Side-chain replacements in a minibinder against a peptidase

Target peptidase sequence: MELKIDRGLKSYEVTDADGTPLGTIYINPADVGIVARLEEAGNAIQKLADGLTDDAQISDVVDADQAIKAQVDYIFGSKASDVFFKGISALALLPDGTMVFEKVLQAIVPIIQDAVGDAVKACQKRVQTRTAAYADKTKGLAPGQKA

Starting binder sequence: SKYERLLEEIKELFRQNGNYTLKDVLILVFFSIMAILFSALMMMGGEEIRKETEKEEEKKEKEMEKLIKKLEKKM

A model of the two together, with the target as the first chain:
Amino acid sequence: MELKIDRGLKSYEVTDADGTPLGTIYINPADVGIVARLEEAGNAIQKLADGLTDDAQISDVVDADQAIKAQVDYIFGSKASDVFFKGISALALLPDGTMVFEKVLQAIVPIIQDAVGDAVKACQKRVQTRTAAYADKTKGLAPGQKA
Amino acid sequence: SKYERLLEEIKELFRQNGNYTLKDVLILVFFSIMAILFSALMMMGGEEIRKETEKEEEKKEKEMEKLIKKLEKKM
């Protein structure tokens, strides 16, 4: 027997430049915490950078790759890095001279914008509902009576 | 495209300074994440949020200027 639970998540299919599927990302469409997680992710990467010397070891490179992937996962609240990176190092070079994380973070922009847009709409809806309730109370009279 | 233009300018400065260090790469990751954050904050549109964002953006611009100057001195 299969159990079906509608969690209300929004899905994004991720493909490479050739259209090859890499997987699916799931996001809560009104995830207001994603902005805070972006800030925290940036702070974590900055702290890691501050702790490095000019003599990086191979273990530091491995740690950096893992840290980048962990922050992507933190931002999304899931193992999104498995989808975006597909096991390739975030620090790997592409033929055009860019690193893999550059393409991934650029691709993340519209996903984040879509999630924030949904969160803004949800907040605006709550404000509008509260404003309407306050306006009704401040009237103190029949609903058809306005100033 | 403004986000992309800024990142390309930072990358070009790193290339002029020679090979990337791992620290330089992580700083680029940091700026990439911050650019996403600021894009998201601009979409929120609140007056109070804009004021706080302007302070943080100014602070980060100063930090970026310090980092660029430090990189120029390494040349």

None of these binders was made or assayed, so all structures and effects on binding are computed predictions.

What follows from changing the binder's Leu26 to Phe and Phe30 to Met, both in its second helix? Predicted binding is far weaker. Leu26 originally nestles among the target's Ile45, Leu48, Ala49, Leu52, Ala64 and Ile68, while Phe30 covers target Gly42 and Gln46. The variant has no reliable placement. A rigid ring may crowd the hydrophobic pocket, though either replacement could be responsible.

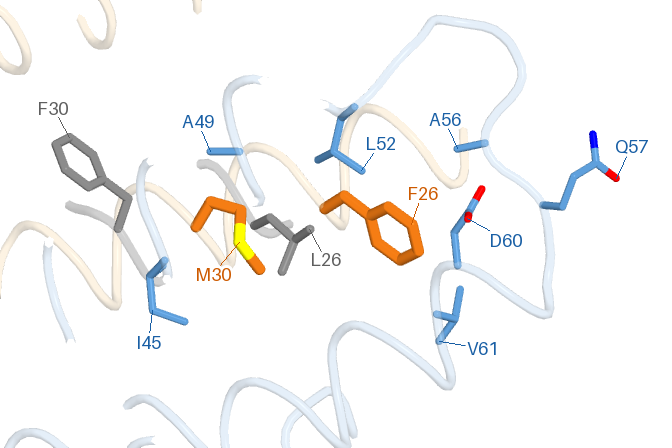
Leu26 to Phe and Phe30 to Met, with old side chains gray, new ones orange, and target residues including Ile45, Ala49 and Leu52 blue. Here and below, any dashes link polar atoms that lie close in one sampled model; the discussion ignores those that don't recur across predictions.

How does the same helix take Lys23 to Met and Phe30 to Asp? The pair is predicted to diminish binding greatly. Lys23 starts against target Ala49, but the new contacts cannot be modelled with confidence. Aspartate would put a charge where a ring covered target Gly42, which is plausibly costly to bury.

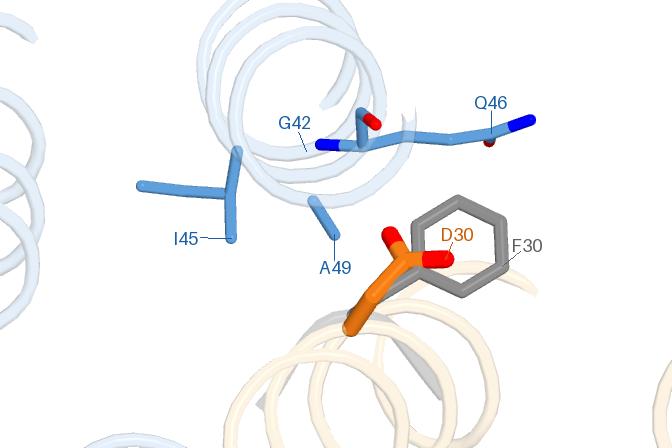
Phe30 to Asp beside target Gly42, Ile45, Gln46 and Ala49.

What about Tyr20 to Arg in a binder loop, with Leu28 to Arg in the second helix? Predicted binding is essentially unchanged. Arg28 keeps leucine's contact with target Phe101 and forms a salt bridge to target Glu102, but binder Lys11 loses its own bridge there. Arg20 gives up tyrosine's contact with target Met99, and binder Tyr3 and Ile36 leave target Val109. Gains and losses may cancel.

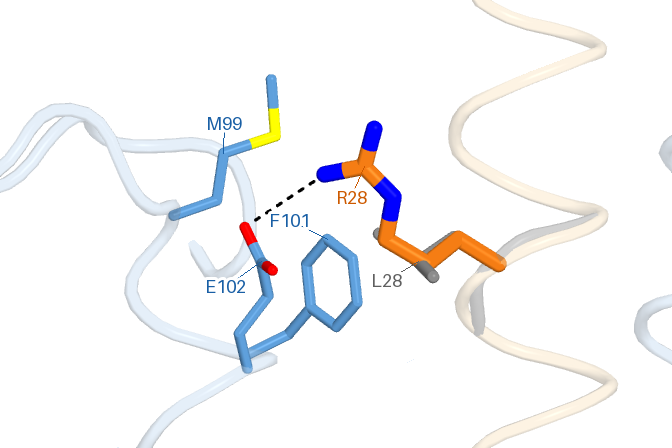
Leu28 to Arg near target Met99, Phe101 and Glu102.

What comes of Met34 to Leu in the binder's second helix and Glu63 to Gln in its third? The predicted effect is neutral. Leucine drops methionine's contact with target Gly42, suggesting that this contact is dispensable, and neither side chain at position 63 steadily engages the target.

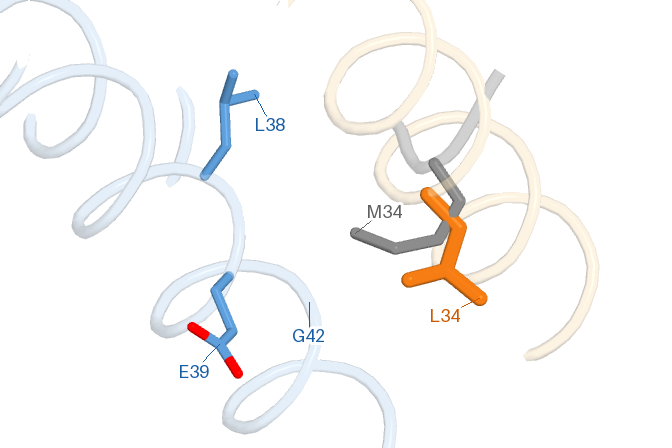
Met34 to Leu alongside target Leu38, Glu39 and Gly42.

How does the binder fare with Tyr3 to Asn in its first helix and Val29 to Ile in its second? This step is predicted to diminish binding. Asn3 loses tyrosine's contact with target Val109. Ile29 meets target Ile45, Ile68 and Phe101 as valine did, but the binder shifts, and its Leu26, Ile33 and Ile36 separate from target Leu52, Ala41 and Leu105, respectively. Either the missing ring or the extra buried bulk could disturb the fit.

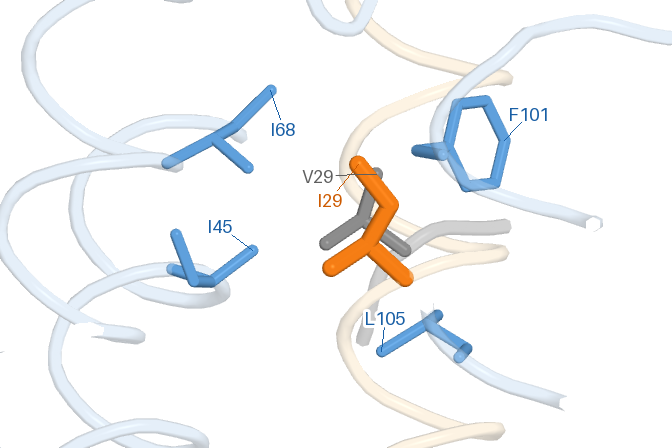
Val29 to Ile among target Ile45, Ile68, Phe101 and Leu105.

What do Leu22 to Ser and Leu26 to Ser do, early in the binder's second helix? Their predicted effect is strongly negative. Leu22 normally lies against target Leu52, Ala56, Asp60, Val61 and Ala64, adjoining the pocket that Leu26 fills. No dependable complex emerges, probably because small polar serines cannot cover this largely hydrophobic surface.

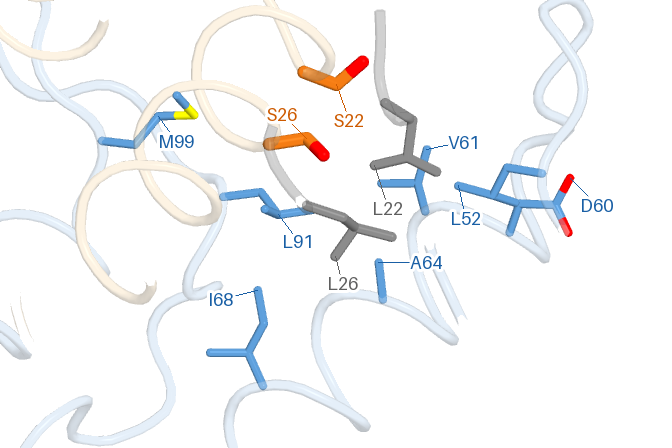
Leu22 to Ser and Leu26 to Ser, overlaid on the earlier pose, near target Leu52, Val61, Ala64 and Ile68.

What happens with Arg15 to His in the binder's first helix and Met44 to Ile in its second? Predicted binding stays about level. Position 15 has no lasting target contact before or after. Isoleucine touches target Val116 and Val120 just as methionine did, so either hydrophobic side chain seems to serve.

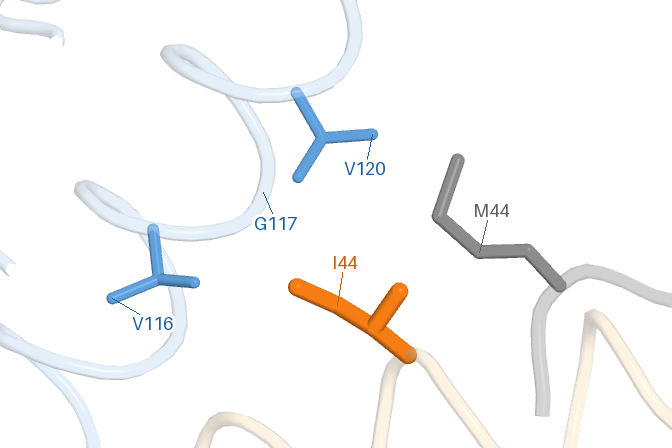
Met44 to Ile by target Val116, Gly117 and Val120, with the old binder laid onto the new pose.

And Met43 to Tyr in the binder's second helix, with Lys74 to Arg in its third? There is little change in predicted binding. Tyrosine rests on target Gln113, like methionine, without finding another partner, and position 74 stays out of the interface.

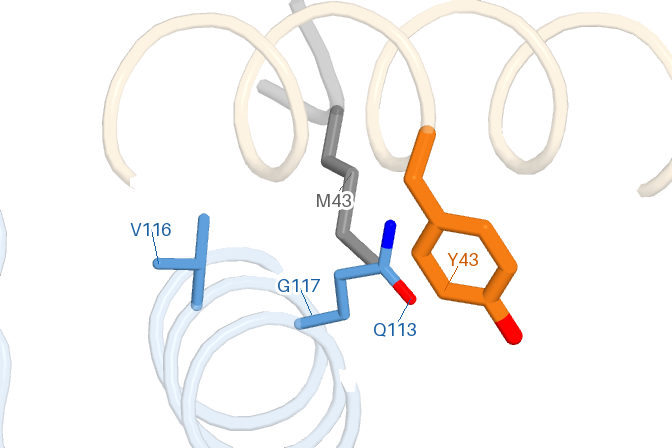
Met43 to Tyr beside target Gln113, Val116 and Gly117.

What results from Ala40 to Phe and Met43 to His, late in the binder's second helix? Predicted binding is weaker. Alanine only grazes target Val35, Ile112 and Val116, whereas phenylalanine presses against the latter two. However, binder Ile36 loses target Ile112, and His43 merely brushes target Gln113. The new ring may displace useful packing, although histidine could also account for the decline.

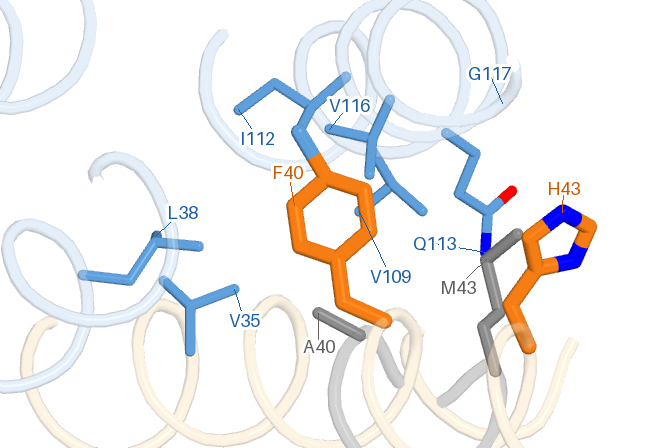
Ala40 to Phe and Met43 to His with target residues including Val35, Ile112, Gln113 and Val116.

How do Phe30 to Ile and Ile33 to Lys play out in the middle of that helix? They are predicted to diminish binding sharply. The original Ile33 fits against target Leu38, Ala41 and Gly42, next to the binder's Phe30. The variant cannot be placed confidently. Burying lysine's charge and removing the flat ring are both plausible causes.

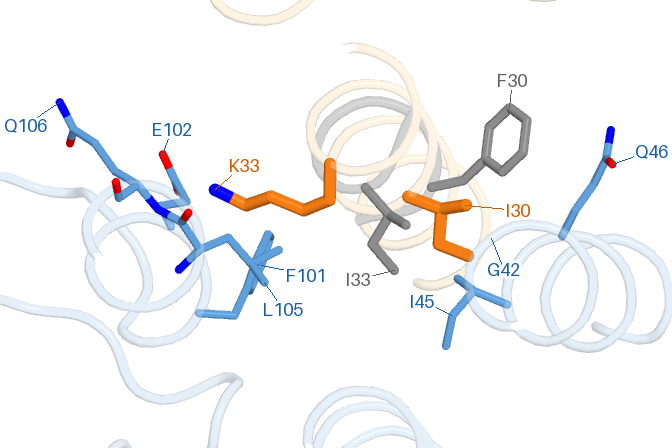
Phe30 to Ile and Ile33 to Lys, overlaid on the earlier pose, near target Gly42, Ile45, Phe101 and Leu105.

What is the effect of Leu26 to Lys with Ile36 to Val, also in the second helix? Predicted binding is much weaker, and the bound arrangement is uncertain. Lysine would bring charge into leucine's hydrophobic pocket, while valine would shorten a side chain that reaches target Leu38, Leu105, Val109 and Ile112. Their effects cannot be separated, and the starting design is still the running best.

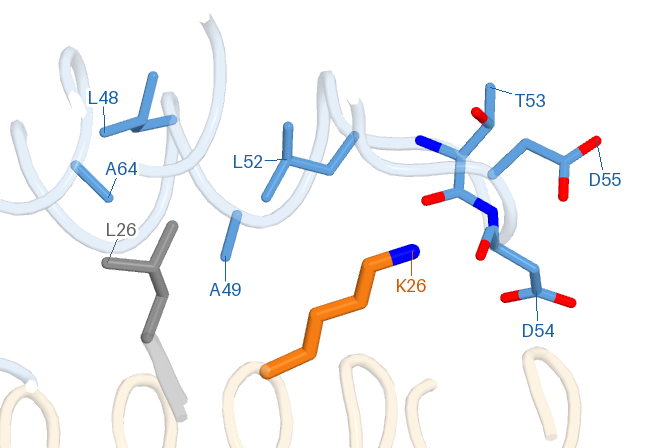
Leu26 to Lys, overlaid on the earlier pose, near target Leu48, Ala49, Leu52 and Ala64.

Where do Leu37 to Tyr and Met43 to Gln, in the same helix, lead? The pair is predicted to boost binding and is carried forward in the running best. Tyr37 retains leucine's contacts with target Val35, Leu38 and Glu39 and adds a hydrogen bond to Glu39. Gln43 stays against target Gln113, bonds to its backbone and reaches target Val116, although binder Ser39 loses its hydrogen bond to Gln113. Adding polar bonds while preserving packing may explain the gain, but this step isolates neither replacement.

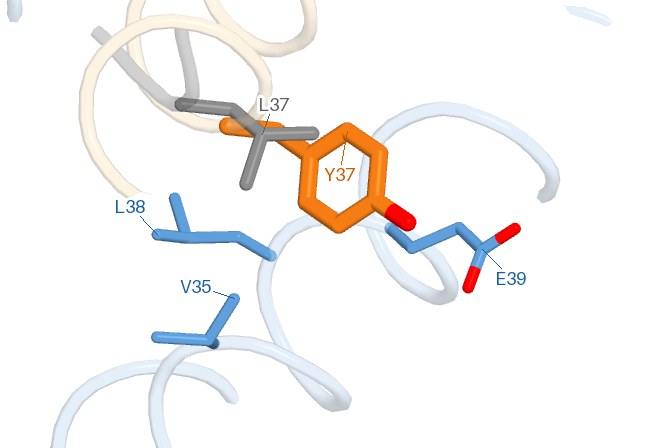
Leu37 to Tyr with target Val35, Leu38 and Glu39.

How does this design respond to Ser32 to Met in its second helix and Glu56 to Arg in its third? The predicted effect is negligible. Serine only skims target Phe101 and Leu105, whereas methionine settles against both and against Glu102. Binder Lys11 loses its salt bridge, and binder Leu41 and Met44 lose target Val35 and Val116, perhaps offsetting that gain. Position 56 has no steady partner either way.

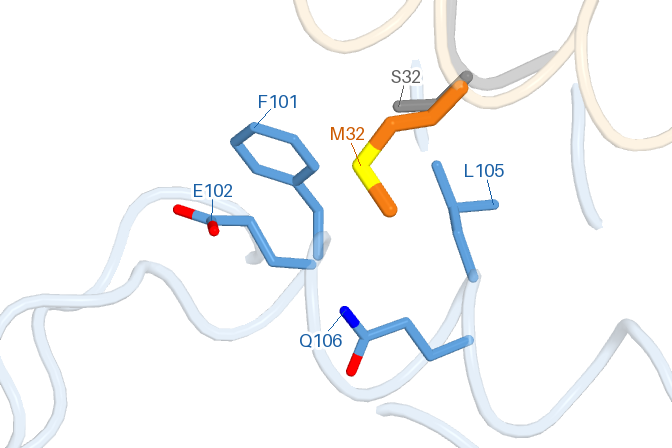
Ser32 to Met near target Phe101, Glu102, Leu105 and Gln106.

What of Glu4 to Gln in the binder's first helix and Leu28 to Phe in its second? Predicted binding hardly moves. Gln4 loses glutamate's contact with target Gln106, while Phe28 keeps target Phe101 and adds Glu102. Together with the earlier arginine, this suggests that position 28 is tolerant.

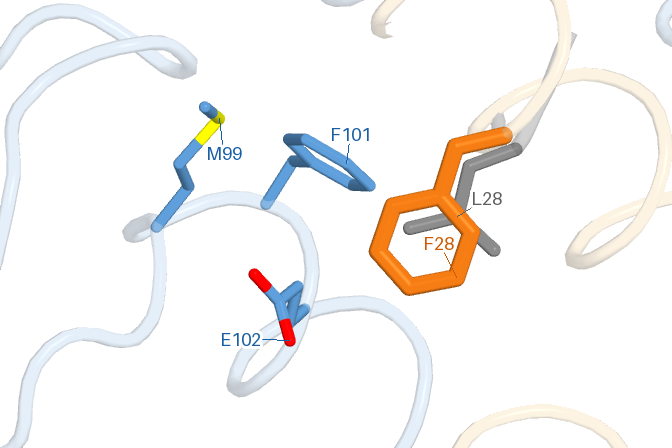
Leu28 to Phe beside target Met99, Phe101 and Glu102.

What follows from Phe30 to Tyr and Gln43 to Met in the binder's second helix? Predicted binding is far stronger, and this variant becomes the running best. Tyr30 covers target Gly42 and Gln46 as phenylalanine did. The restored Met43 touches target Gln113 and Val116 without glutamine's backbone bond. Elsewhere, binder Phe14 and Arg15 gain target Met99 and Gly97, while other contacts, including Lys11's salt bridge, disappear. These changes do not readily explain so large a gain.

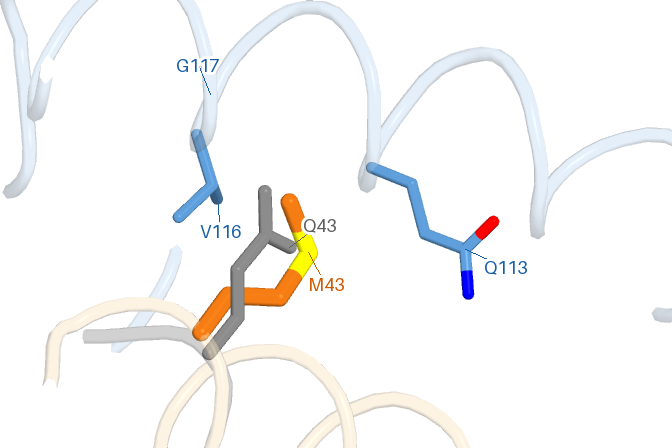
Gln43 to Met by target Gln113, Val116 and Gly117.

What do Val25 to Thr and Tyr37 to Ala do in that helix? The predicted effect is strongly negative, so neither is kept. Ala37 reaches only target Leu38, losing Val35 and both the packing and the hydrogen bond with Glu39. Thr25 retains target Met99 and Phe101 but brings a hydroxyl to that nonpolar patch, and binder Phe14 and Tyr20 part from Met99. Both replacements may contribute.

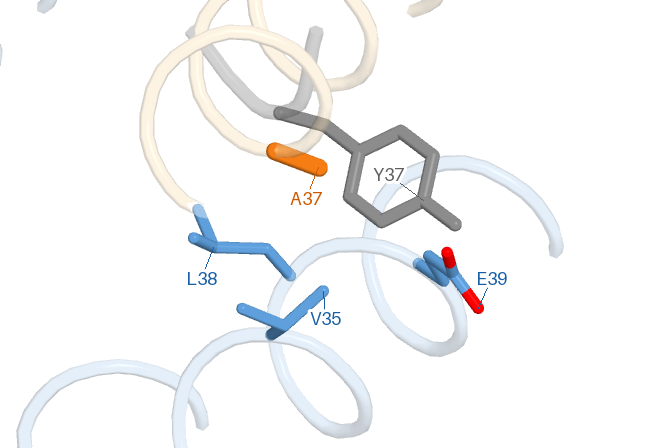
Tyr37 to Ala alongside target Val35, Leu38 and Glu39.

The best design overall differs from the start by Phe30 to Tyr and Leu37 to Tyr, and has a confidently modelled interface and far stronger predicted binding.

Its sequence: SKYERLLEEIKELFRQNGNYTLKDVLILVYFSIMAIYFSALMMMGGEEIRKETEKEEEKKEKEMEKLIKKLEKKM

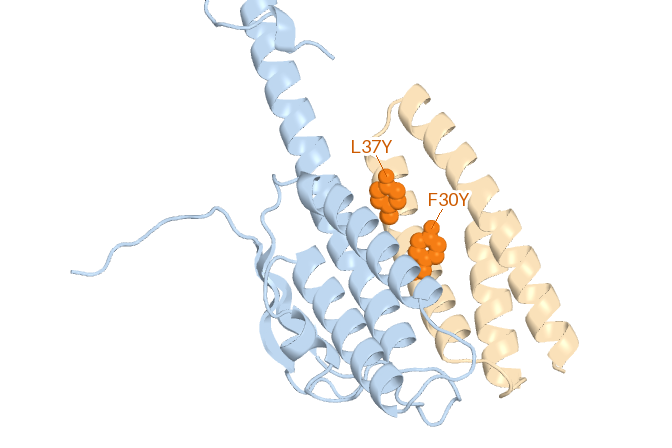
The final complex, with the target pale blue, the binder pale orange, and binder Tyr30 and Tyr37 as orange spheres.

For this target, the predictions favor a long hydrophobic face on the binder's second helix. Binder Leu22 and Leu26 fill the region around target Ala64, Val25 and Val29 meet target Phe101, and Ile33 and Ile36 cover target Leu38 and Leu105. Aliphatic side chains of these sizes appear to suit them, since every step that altered one weakened predicted binding, though always alongside another replacement. Tyrosines at binder positions 30 and 37 are favored as a pair, one lying over target Gly42 and the other hydrogen bonding to target Glu39. Methionine serves at position 43, while positions 28, 34 and 44 seem more permissive.

The predictions argue against putting charged or small polar residues on the hydrophobic face, removing the ring at binder position 30 or 37, and crowding position 26 or 40 with phenylalanine.